# Fitting a nanobody to a four-helix bundle

A helical surface that mixes greasy side chains with polar and charged ones poses a chemical problem: a binder must cover the former without stranding the latter away from water or a bonding partner. The target here is a four-helix bundle protein from candidate division Zixibacteria, and the binder is a nanobody. All structures and binding outcomes below are computed, not measured.

Target sequence: MNNEEKFGFEKLRVYQDSLSFSKQAYKLTKSFPKDELFSITSQLRRAALSICLNIAEGSSLTKTEFKNFLRRSRGSVYECVPILSLAFDNRYISENQFAELSNSCLKLAKSISALINSIK

Starting nanobody: QVQLVESGGGLVQAGGSLRLSCAASGYTDSIFIMGWYRQAPGKERELVAGIIIRSGRTYYADSVKGRFTISRDNAKNTVYLQMNSLKPEDTAVYYCAAFVRRGSYSLYWGQGTQVTVSS

In silico complex, binder last:
Amino acid sequence: MNNEEKFGFEKLRVYQDSLSFSKQAYKLTKSFPKDELFSITSQLRRAALSICLNIAEGSSLTKTEFKNFLRRSRGSVYECVPILSLAFDNRYISENQFAELSNSCLKLAKSISALINSIK
Amino acid sequence: QVQLVESGGGLVQAGGSLRLSCAASGYTDSIFIMGWYRQAPGKERELVAGIIIRSGRTYYADSVKGRFTISRDNAKNTVYLQMNSLKPEDTAVYYCAAFVRRGSYSLYWGQGTQVTVSS
Repeated sequence: MNNEEKFGFEKLRVYQDSLSFSKQAYKLTKSFPKDELFSITSQLRRAALSICLNIAEGSSLTKTEFKNFLRRSRGSVYECVPILSLAFDNRYISENQFAELSNSCLKLAKSISALINSIK
Repeated sequence: QVQLVESGGGLVQAGGSLRLSCAASGYTDSIFIMGWYRQAPGKERELVAGIIIRSGRTYYADSVKGRFTISRDNAKNTVYLQMNSLKPEDTAVYYCAAFVRRGSYSLYWGQGTQVTVSS
């Protein structure tokens, strides 16, 4: 018997993946030098969190509004890439970390796009 | 709009080399990263190599480090992927990608070029 109650957006695979990405970004930035990275750390955390927050907020609205929030969410995914590239350029993350997170951004953007296209 | 045109793909024996080119046109001043992704049949598209346009700093997937080199010619808005010591597992469609900021962030793709490495 499955009696666990969840908000509808929590069942969306794209929400679950975006939340996981946000957790990874938060963990990654904990190791950033505070004095050198205060803008990079806060900007990455905000952009990453915005992905799942826009999915969650939009899921409670009309179909047209949900698509608009999904487009905002996808924009936040793409924003993470230049912030990660700056972190890599400044040597705060490894080449492998940048490659892995960039691939995660690509996958997430593709999933958001597929969801947008599925909404009639 | 940004348009990306790839060239240089083909068939090559294992151990051989190919050089891919990707020429960008349109709003090229707004490109902040150019790179190469690849997709083998039945697999997800994955990062191969990229270059940060402002700094020139490059990055690579582990599977290609030491064998592939990305470079750029900013005067021509062109990036290159030199692929050496090719292996059958490098067989894929290779896509040029550009991350662009014009108000909002966008990702643009080229048409793809087939690279086939025979054993």

Numbering is sequential along each chain and follows no antibody scheme. Substitutions are always in the binder.

## The CDR2 and CDR3 loops

Trial 1 makes R57Q/L107F, removing a charge from CDR2 and adding a ring to CDR3. The starting design has no reliable placement on the target, so the old contacts are unknown. The pair is predicted to weaken binding. The variant's placement is also uncertain, leaving no structural explanation.

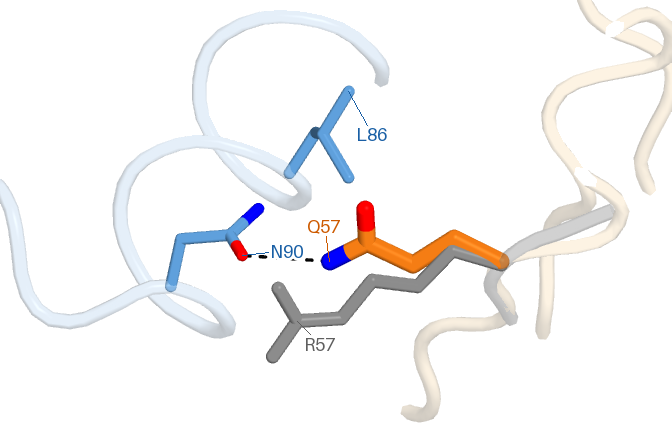
R57Q near target L86 and N90 in superimposed models, with the old side chain gray, the new one orange and target residues blue. Here and below, any dashes link polar atoms that lie close in one sampled model; a bond that most other predictions lack is treated as absent in the text.

Trial 2 tries Y59H/L107W on the starting design, shrinking a CDR2 ring and enlarging a CDR3 side chain, both with unknown partners. The model suggests lower affinity than before. Again, no trustworthy contacts emerge to explain it.

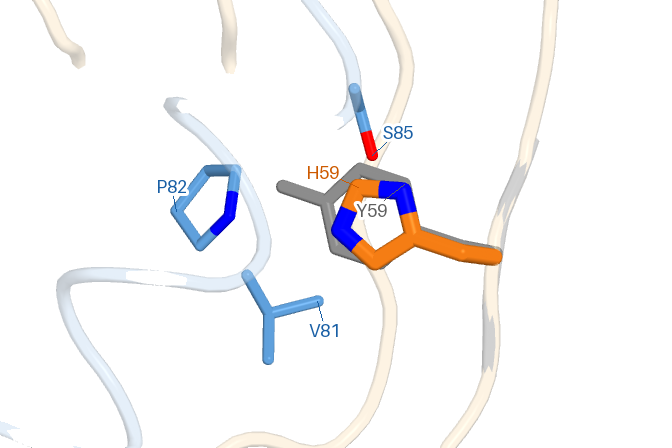
Y59H near target V81, P82 and S85 in superimposed models.

Trial 3 makes R54K/R101K, exchanging one arginine in each loop for lysine. Put simply, the binder is expected to stick more tightly, and this becomes the best design so far. Both positions stay positive and neither lysine holds a lasting contact with the target, so the gain is unexplained.

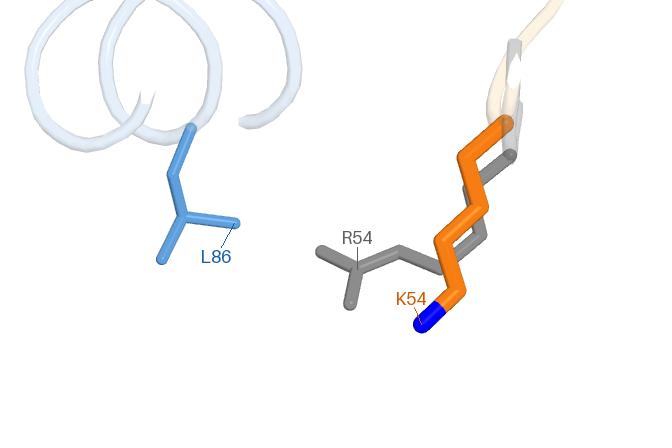
R54K with target L86.

## Around target Y78 and F88

Trial 4 makes Y105W/L107P in CDR3. Binder Y105 lies against target Y78, E79 and P82, and binder L107 also meets Y78. The pair seems to diminish predicted affinity sharply. The variant cannot be placed reliably, and this trial alone cannot divide the blame.

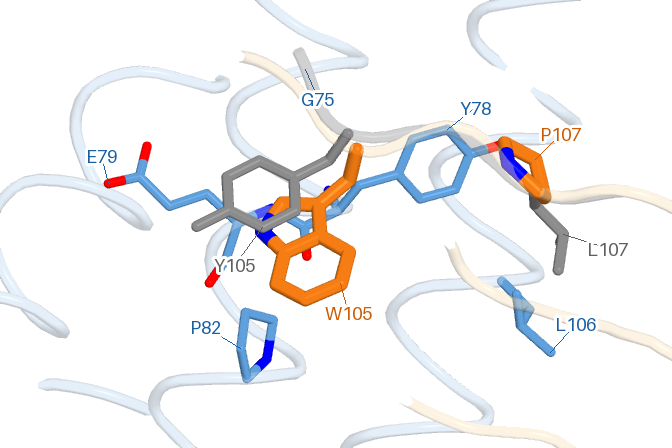
Y105W/L107P overlaid on the earlier complex, with target Y78, E79, P82 and L106.

Trial 5 isolates L107P, replacing the leucine that rests on target Y78. What it does in the model is greatly reduce binding, leaving no dependable arrangement. Proline shortens the side chain's reach and restricts the backbone, which this version of the loop may accommodate poorly.

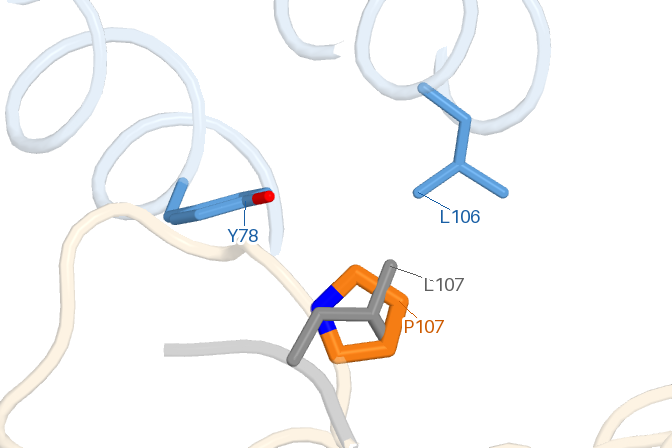
L107P overlaid on the earlier complex, with target Y78 and L106.

Trial 6 makes R57Y/Y105H. Binder R57 hydrogen-bonds to the backbone of target F88 and touches F88, D89 and the similarly charged R91, while binder Y105 covers target Y78, E79 and P82. The nanobody is now predicted to bind far less readily. Its position becomes uncertain; losing the arginine, shrinking the ring, or both could be responsible.

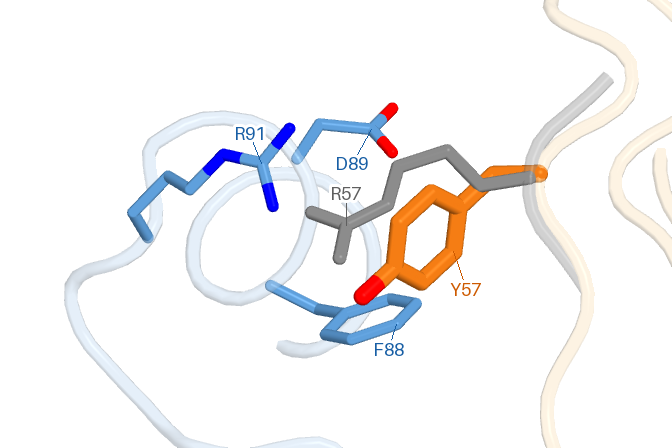
R57Y overlaid on the earlier complex, with target F88, D89 and R91.

Trial 7 makes Y105W alone, enlarging the ring over target Y78, E79 and P82. It is predicted to strengthen binding and is carried forward. Tryptophan meets the same residues, probably covering them more fully. Elsewhere, binder F32 reaches target L86, binder I52 moves from target F88 to D89, and binder R57 gains a hydrogen bond to the D89 backbone. Together with trial 5, this points to proline as the problem in trial 4.

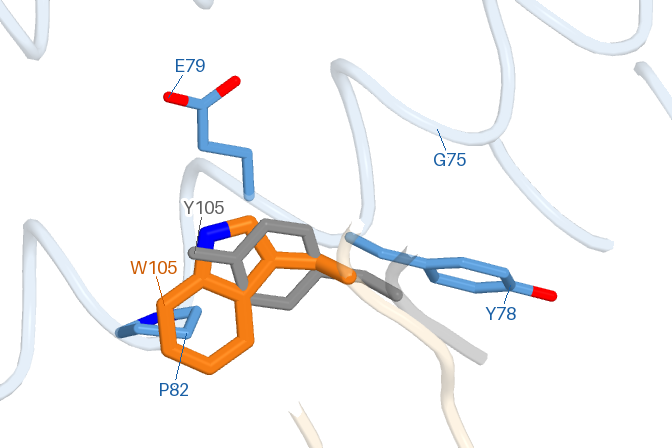
Y105W with target G75, Y78, E79 and P82.

## Around target V81, P82 and S85

Trial 8 makes I33Q in CDR1, where isoleucine sits against target V81 and S85. The model suggests higher affinity, so Q33 joins the best design so far. Glutamine trades that packing for a hydrogen bond to S85, while binder R57 loses its bond to the target F88 backbone. The serine hydroxyl plausibly prefers a polar partner to a hydrocarbon neighbor.

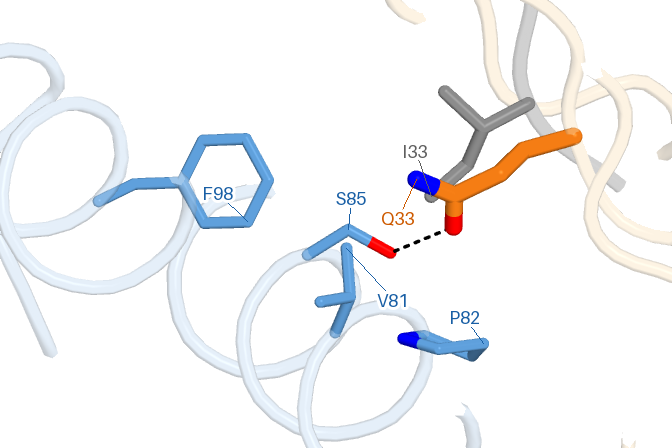
I33Q with target V81, P82, S85 and F98.

Trial 9 makes F99M in CDR3, replacing a ring that presses on target V81 and P82. The binder is expected to stick much less tightly. No reliable complex results; flexible methionine may support the loop, as it stands, less well than a rigid ring.

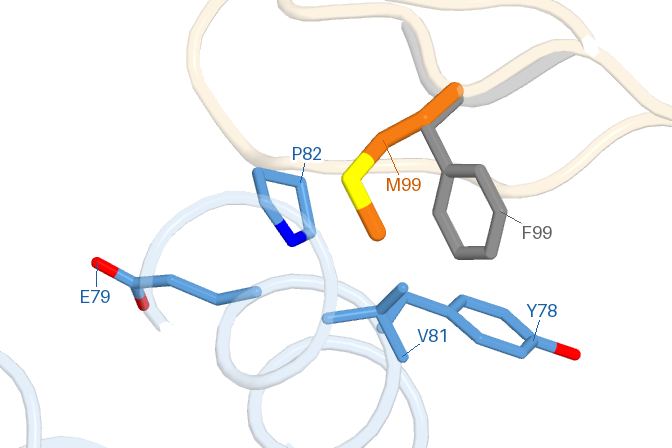
F99M overlaid on the earlier complex, with target Y78, E79, V81 and P82.

Trial 10 tries F99L, offering target V81 and P82 a branched side chain instead of the ring. This seems to diminish computed affinity greatly. Leucine keeps both neighbors, but binder Y37 loses its hydrogen bond to target S102, binder E44 its salt bridge to target K110, and binder I52 its contact with target D89. Shape at this position may influence how the whole nanobody sits.

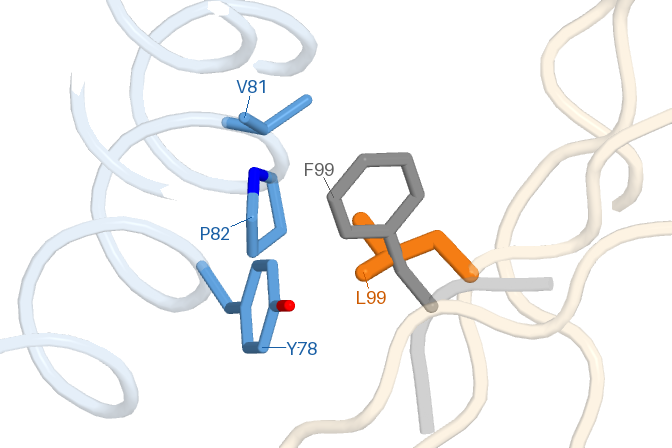
F99L with target Y78, V81 and P82.

## The CDR2 edge and the hydrophobic patch

Trial 11 makes I53S at a CDR2 position with no persistent target contact. Its predicted effect is to leave binding about as it was, and it is not kept. Serine finds no steady partner either, which probably explains the indifference.

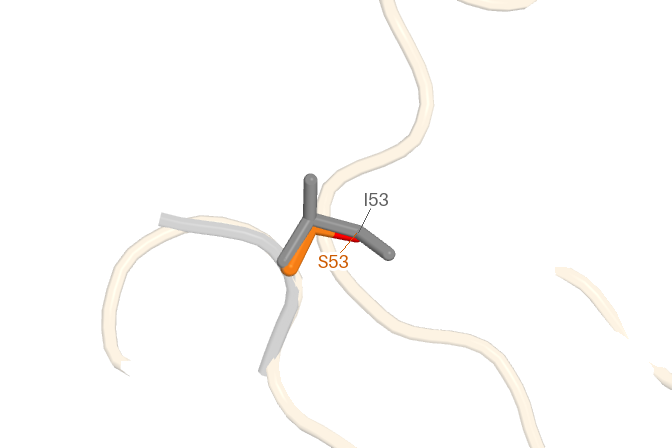
I53S, with no target residue near enough to draw.

Trial 12 makes T58S/F99M. Binder T58 only grazes target F88 and E95, while binder F99 rests on target V81 and P82. The modelled nanobody now binds far less readily. S58 remains peripheral, and M99 adds target Y78 to the ring's former partners. Binder R45 reaches target L106, and binder R57 loses a salt bridge with target D89 while gaining a bond to the F88 backbone and contact with R91. Trading an opposite charge for a like one may outweigh the added packing.

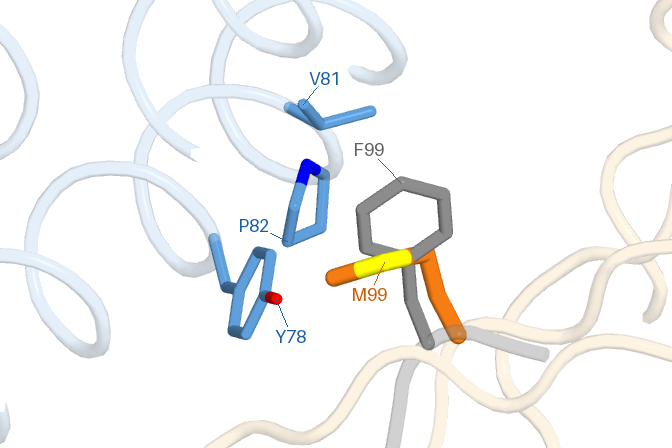
F99M with target Y78, V81 and P82.

Trial 13 revisits L107P, now with binder W105 and Q33 present and the leucine still against target Y78. It is predicted to weaken binding greatly. Proline makes no lasting target contact, binder Y37 loses its bond to target S102, and binder R57 stops packing against target D89. Apparently nothing in this setting compensates for the missing leucine.

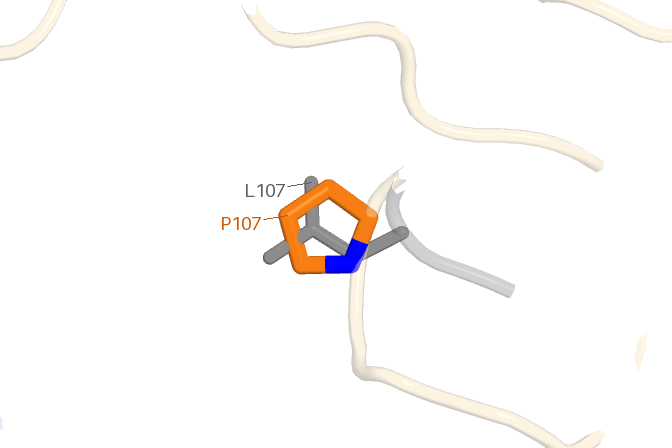
L107P in superimposed models, with no target residue near enough to draw.

Trial 14 makes R57Q alone. The arginine lies against target F88 and D89, near the positive R91, and holds D89 through both a salt bridge and a backbone hydrogen bond. The model suggests much lower affinity. The variant has no dependable placement; neutral glutamine cannot form the salt bridge, and that loss likely outweighs any relief of repulsion from R91.

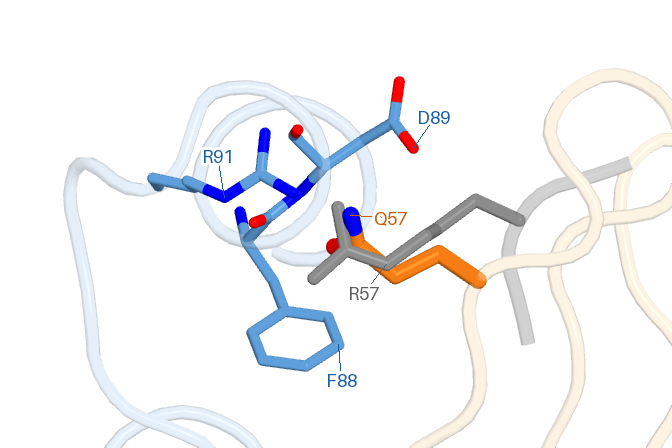
R57Q with target F88, D89 and R91.

Trial 15 makes Q33T/S106N. Binder Q33 hydrogen-bonds to target S85, and binder S106 just brushes target Y78. In short, the binder is expected to stick far less tightly. Its new contacts cannot be trusted. Threonine may be too short to reach S85, but neither substitution is tested alone.

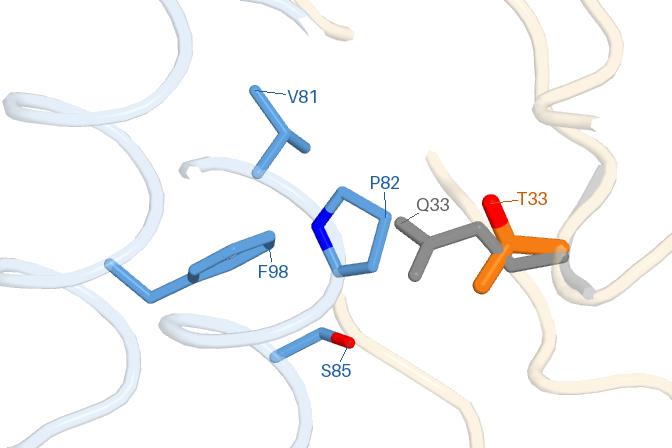
Q33T overlaid on the earlier complex, with target V81, P82, S85 and F98.

Trial 16 combines F99M/L107P, replacing the ring on target V81 and P82 and the leucine on target Y78. The pair seems to enhance predicted affinity and is kept. M99 spans target Y78, V81 and P82, and P107 now rests on Y78 too. Binder R45 gains contact with target L106, although binder Y37 loses its bond to target S102. Each substitution alone is a large predicted loss in this same background, so they appear to depend on each other. Perhaps proline reshapes the loop in a way that flexible methionine accommodates and phenylalanine cannot.

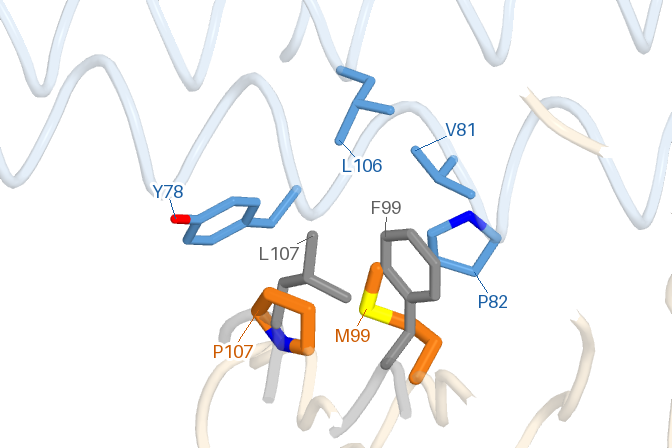
F99M/L107P with target Y78, V81, P82 and L106.

## The whole interface

The best design overall carries I33Q/R54K/F99M/R101K/Y105W/L107P. It is predicted to bind far better than the start, and its interface is modelled with confidence.

Final nanobody: QVQLVESGGGLVQAGGSLRLSCAASGYTDSIFQMGWYRQAPGKERELVAGIIIKSGRTYYADSVKGRFTISRDNAKNTVYLQMNSLKPEDTAVYYCAAMVKRGSWSPYWGQGTQVTVSS

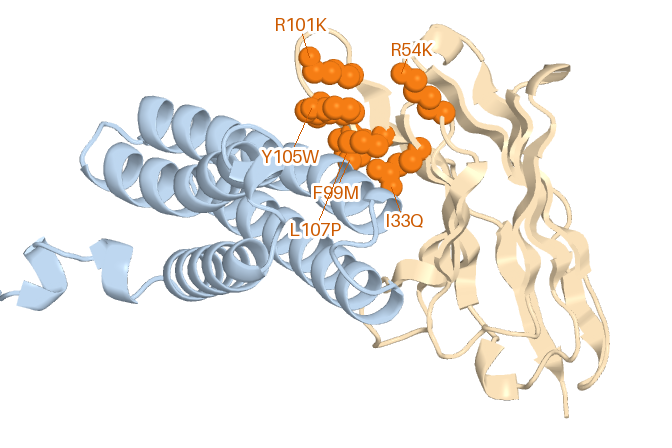
The whole final complex, with the target pale blue, the binder pale orange and side chains that differ from the start as orange spheres.

The predictions favor hydrophobic CDR3 coverage of target Y78, V81 and P82: a large aromatic at binder position 105, with methionine 99 and proline 107 introduced together. In CDR1, they favor glutamine 33 as a hydrogen-bond partner for target S85, beside binder F32 on target P82 and L86. In CDR2, they favor arginine 57 at target D89, which binder I52 and S55 also contact.

The modelled interface extends further, with binder Y59 on target F88, E95 and F98. The framework contributes too, though no trial varies it: binder Y37, R45 and W109 gather around target L106, and binder K65 forms a salt bridge with target E95.

The predictions disfavor removing the charge at binder position 57 and making the tested changes at 99 or 107 singly. Shorter side chains at 33 and 105 also look risky, though that evidence comes only from paired substitutions. More contacts do not guarantee better predicted binding, and substitutions that share a patch deserve testing together.